Biochemist: The target is a sensory transduction regulator from Halobacteriales.

Target sequence: MREEQGSETKEALVSAFAEFGGENLRDIWLFDQSDFEMLYLRDDVADKLEEIDVSKFVDNERFGFVTRDTYDQLYYASYRYTVRGFDDFEQFRMFFADDERNVGVFASLDLKSGGHDYESLFQHVTDIASGYDVPTVAVAETDQ

Starting minibinder: MKKMNKKERIKVAKHMIGDIKMAIRYEEIYVERYGKDDPFYEPIYQSMLETIEEVMALLRFVLNQ

Structural biologist: Every structure and binding effect we discuss is computed rather than measured.

Biochemist: What does Y30I+E54M do to the starting binder?

Structural biologist: Predicted binding is far weaker. Originally, Tyr30 rests against the target's Lys56 and Asp59, and Glu54 hydrogen-bonds to its Tyr71. Methionine is a poor substitute in such a bond, but the variant cannot be placed reliably, so neither mutation can be singled out.

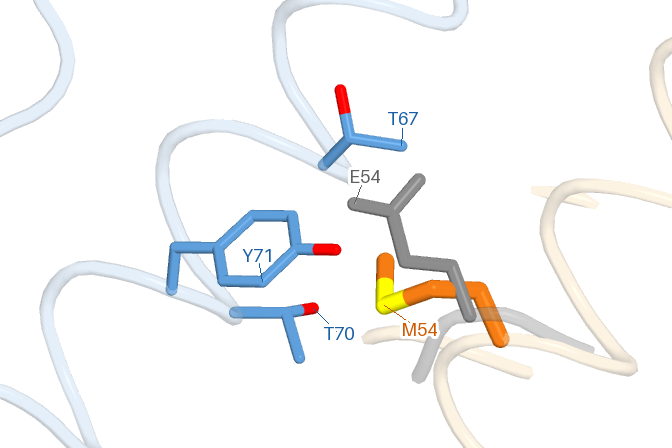
E54M is shown near target Thr67, Thr70 and Tyr71, with the old side chain gray, the new one orange and target residues blue. The close-ups each come from a single predicted structure, whose polar contacts are dashed; the description keeps to bonds found in a majority of the models.

Biochemist: How about H15R+F40G?

Structural biologist: It is computed to be unfavorable. Arg15 trades histidine's hydrogen bonds to target Asp69 and Gln73 for a salt bridge with Asp69. Gly40 gives up the phenyl ring's contacts with target Lys56, Phe57 and Asn60, a loss that may outweigh the new charge pair.

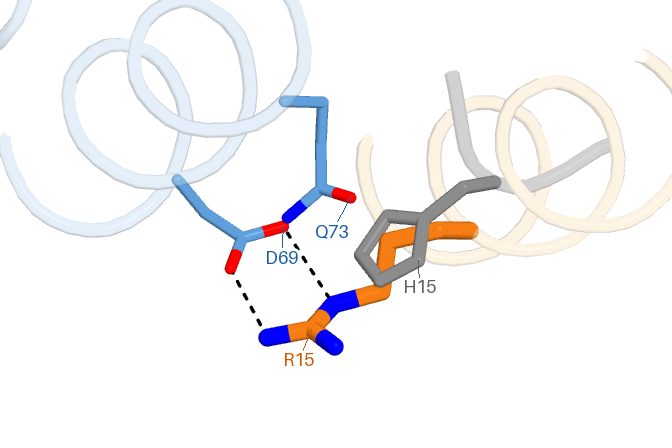
H15R is shown beside target Asp69 and Gln73.

Biochemist: And D19G+Y26W?

Structural biologist: That is expected to reduce affinity greatly. Trp26 reaches target Phe65 but loses tyrosine's hydrogen bond to target Gln33. Gly19 drops the bond to target Thr70, and binder His15 loses its bond to target Asp69. Extra aromatic surface apparently cannot replace these polar contacts.

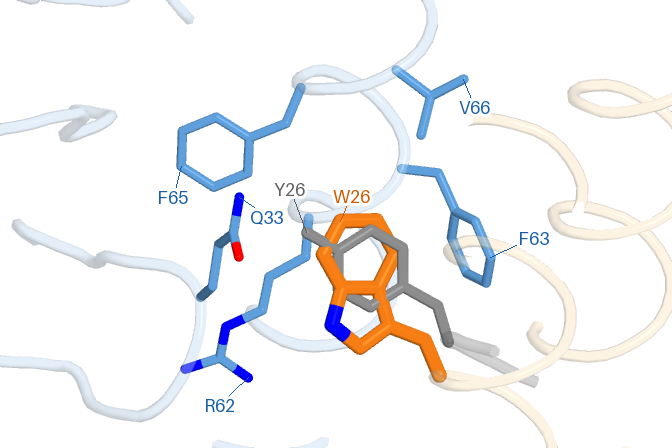
Y26W is shown among target Gln33, Arg62, Phe63, Phe65 and Val66.

Biochemist: What happens with A23Y+L58F?

Structural biologist: It is predicted to be very damaging. Ala23 sits against target Phe63, while Leu58 meets target Thr70, Tyr71 and Leu74. Larger rings could crowd either spot, though the modelled complex is too uncertain to show it.

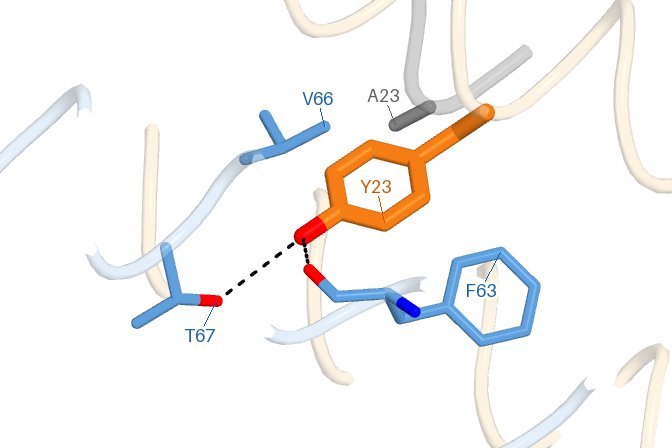
A23Y is shown with target Phe63, Val66 and Thr67.

Biochemist: What about D19N+I44V?

Structural biologist: Predicted binding is stronger, and this design replaces the start as the current lead. Asp19 held a negative charge near the target's Asp69. Neutral Asn19 hydrogen-bonds to that residue and keeps the bond to target Thr70. Val44 still touches target Asn60 and Phe63 but leaves Asp59. Elsewhere, binder Glu54 shifts its hydrogen bond from target Tyr71 to Thr67, and binder His15 loses its bond to target Gln73. Relief of repulsion is a plausible cause, although neither mutation is tested alone.

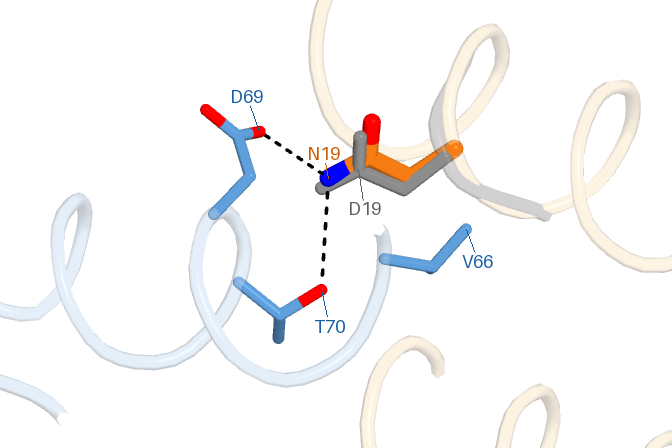
D19N is shown beside target Val66, Asp69 and Thr70.

Biochemist: On that background, what does M4F+T51L do?

Structural biologist: It is computed to be highly unfavorable, with no dependable binding arrangement. Binder Met4 lies in a loop without a steady partner, whereas Thr51, on the second helix, contacts target Val66. Leucine may be too bulky there.

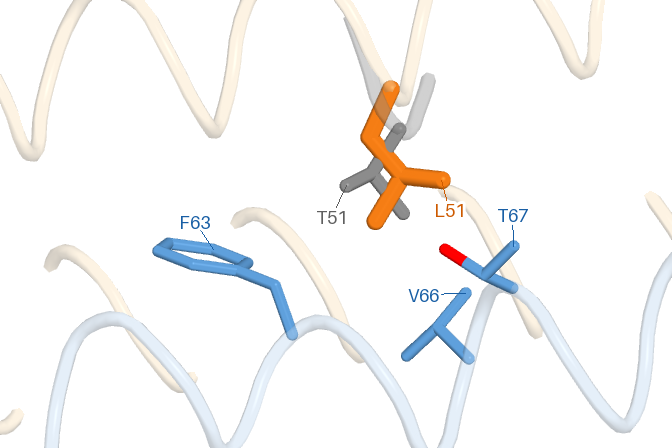
T51L is shown near target Phe63, Val66 and Thr67.

Biochemist: And M16F+V55L?

Structural biologist: Predicted binding is much weaker. Met16 and Val55 converge on target Thr70 from the binder's two helices, with Met16 also touching target Gln73. Enlarging both might overfill that space, but the new contacts cannot be assigned.

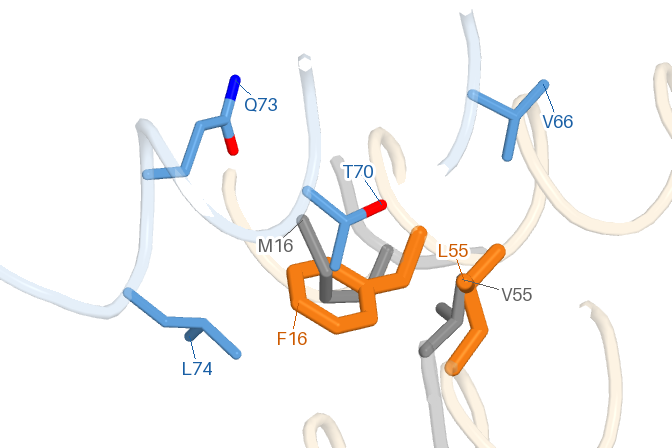
M16F+V55L is shown around target Val66, Thr70, Gln73 and Leu74.

Biochemist: How does E27D+Y34Q fare?

Structural biologist: It is expected to reduce affinity. Either acid at binder position 27 only grazes target Phe63. Gln34 stays against target Lys56 but lacks tyrosine's hydrogen bond to target Ser55, and binder Val44 loses contact with target Asn60. Those losses may explain the decline.

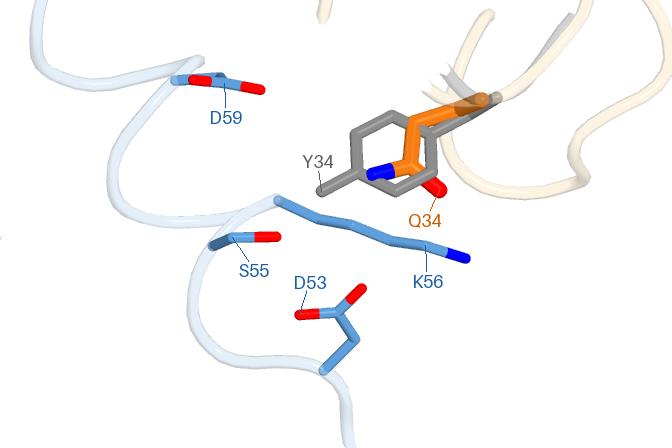
Y34Q is shown with target Asp53, Ser55, Lys56 and Asp59.

Biochemist: What about A23Y+F40H?

Structural biologist: The pair is predicted to be severely damaging, leaving the binder's placement uncertain. Histidine puts a more polar ring where Phe40 meets target Lys56, Phe57 and Asn60. Both designs containing Tyr23 fare badly, which suggests, without proving, that there is little room beside target Phe63.

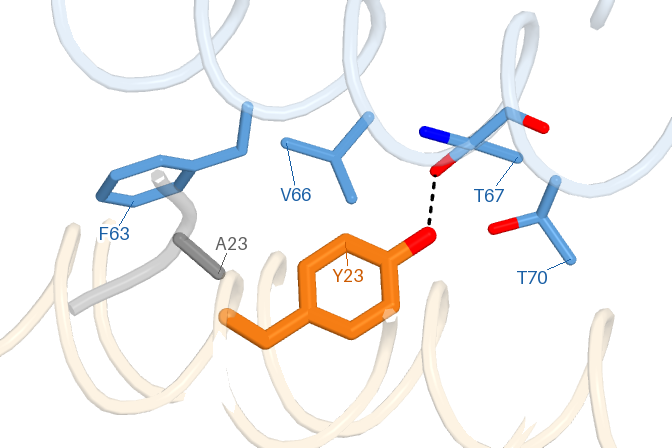
A23Y is shown near target Phe63, Val66, Thr67 and Thr70.

Biochemist: And Y30F+L58V?

Structural biologist: This is computed to be favorable and becomes the current lead. Phe30 keeps the contacts with target Lys56 and Asp59, so the hydroxyl seems dispensable. Val58 touches target Tyr71 as well as Thr70 and Leu74, leucine's partners in the previous lead, and binder Phe61 gains contact with Leu74. The shorter side chain may let this end of the helix settle closer.

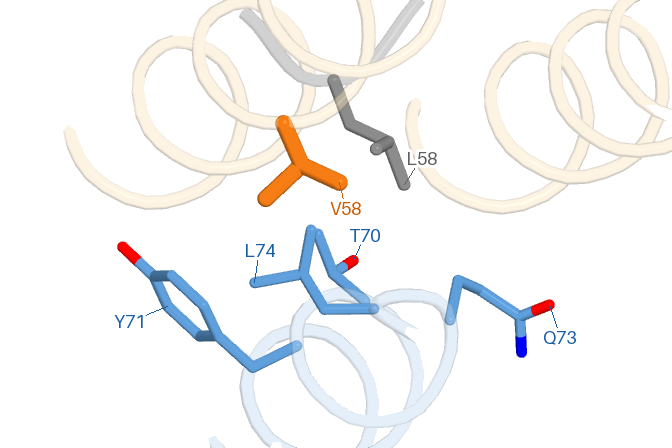
L58V is shown among target Thr70, Tyr71, Gln73 and Leu74.

Biochemist: What does M1G+F61L do?

Structural biologist: It is predicted to be tolerated, with essentially no change, so the current lead stays. Neither residue at binder position 1 has a steady partner. Phe61 lies against target Leu74 and Tyr76, whereas Leu61 only brushes them and Tyr75, suggesting that close packing here is not essential.

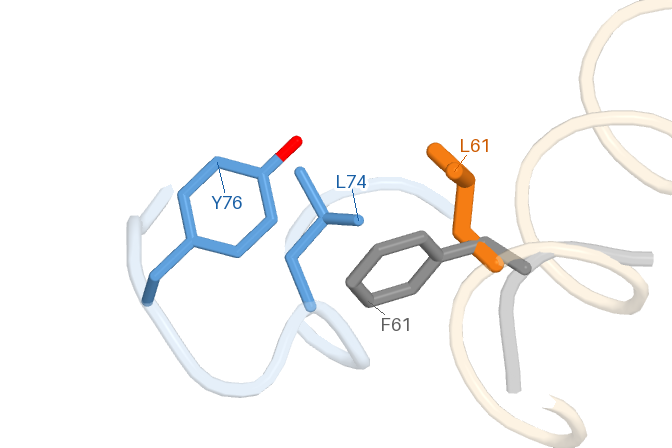
F61L is shown beside target Leu74 and Tyr76.

Biochemist: How about Y34R+E54R?

Structural biologist: That is expected to reduce affinity sharply. Tyr34 and Glu54 hydrogen-bond to the target's Ser55 and Thr67, respectively. Arginines could disrupt both bonds, and Arg34 might repel target Lys56, but there is no trustworthy geometry to confirm this.

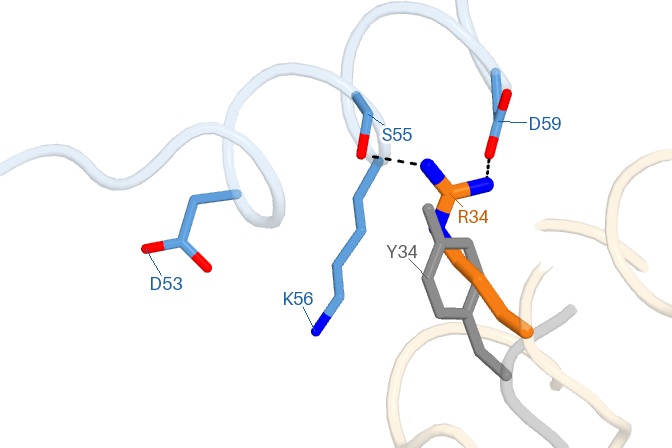
Y34R is shown near target Asp53, Ser55, Lys56 and Asp59.

Biochemist: And H15F+N19K?

Structural biologist: Predicted binding is about the same, and the pair is not kept. Phe15 still touches target Asp69 and Gln73, without histidine's hydrogen bond. Lys19 forms a salt bridge with target Asp69 but gives up asparagine's hydrogen bond to target Thr70 and contact with target Val66. The gains and losses may cancel.

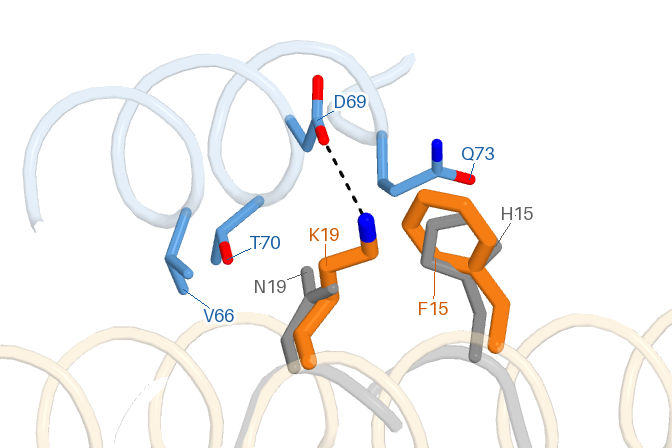
H15F+N19K is shown with target Val66, Asp69, Thr70 and Gln73.

Biochemist: What happens with E27I+V58L?

Structural biologist: It is computed to be strongly unfavorable, and the binder finds no convincing position. Glu27 only skims target Phe63, while Val58 contacts target Thr70, Tyr71 and Leu74. Earlier leads accommodate Leu58, so suspicion falls on replacing Glu27, though its contacts do not explain why.

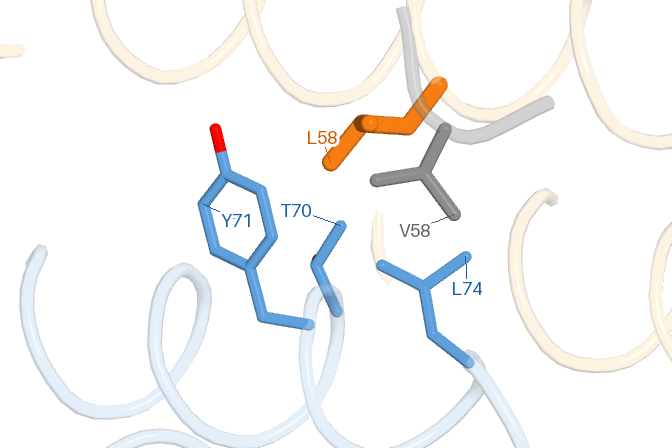
V58L is overlaid on the earlier design's pose beside target Thr70, Tyr71 and Leu74.

Biochemist: And E27T+F61H?

Structural biologist: Predicted binding is far weaker, with the new contacts unresolved. Histidine may suit the target's hydrophobic Leu74 and Tyr76 less well than phenylalanine or leucine does. Alternatively, threonine, branched near the backbone like isoleucine, may unsettle the binder's first helix at position 27.

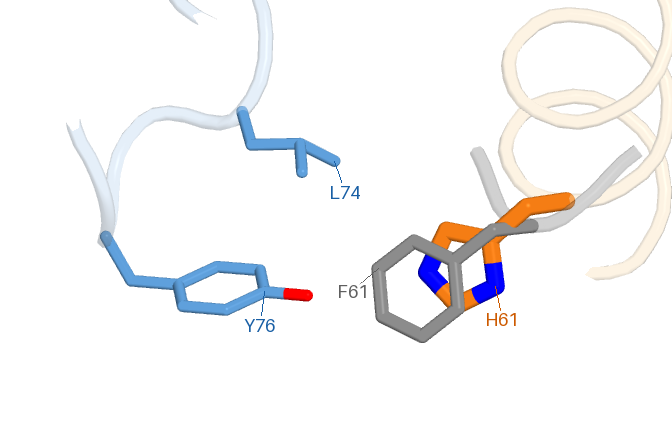
F61H is overlaid on the earlier design's pose beside target Leu74 and Tyr76.

Biochemist: What about K2R+P43V?

Structural biologist: It is predicted to be advantageous, and both mutations are kept. Arg2 lightly touches target Tyr75, where Lys2 had no steady partner. Val43, like proline before it, only grazes target Asn60. These contacts explain little, but removing proline might steady the binder's second helix.

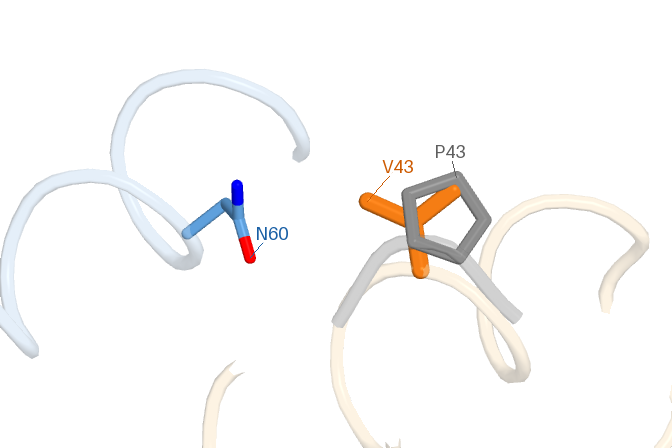
P43V is shown near target Asn60.

Biochemist: Which design is best overall?

Structural biologist: The one carrying K2R+D19N+Y30F+P43V+I44V+L58V. Its predicted binding is far stronger than the start's, and its interface is modelled with confidence.

Final sequence: MRKMNKKERIKVAKHMIGNIKMAIRYEEIFVERYGKDDPFYEVVYQSMLETIEEVMAVLRFVLNQ

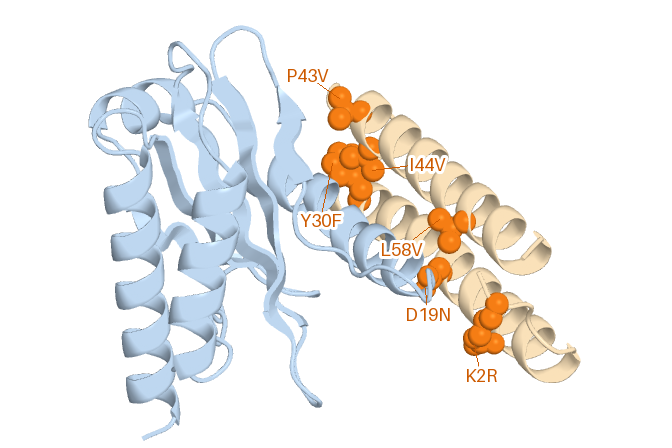
The final complex shows the target in pale blue and the binder in pale orange, with side chains that differ from the start as orange spheres.

Biochemist: So what does this target want from a binder?

Structural biologist: The predictions favor two helices fitted closely over the target's Phe63, Val66, Thr70 and Leu74. That fit appears to suit compact binder residues, namely Ala23, Val44, Thr51, Val55 and Val58, alongside Met16, Met22 and Met48. Binder aromatics Phe30, Tyr34 and Phe40 surround target Lys56, while binder Tyr26 and Tyr34 hydrogen-bond to target Gln33 and Ser55.

Facing target Asp69, the predictions favor a hydrogen-bond donor such as Asn19 over an acid, and they tolerate lysine there when paired with Phe15. The best design also keeps salt bridges from binder Arg33 and Asp38 to target Asp59 and Lys56, and a hydrogen bond from binder Glu54 to target Thr67.

Predicted binding suffers in designs that enlarge the compact central residues, remove those aromatic rings, or replace binder Glu27 or Glu54. Because the mutations come in pairs, each single-position preference remains an inference.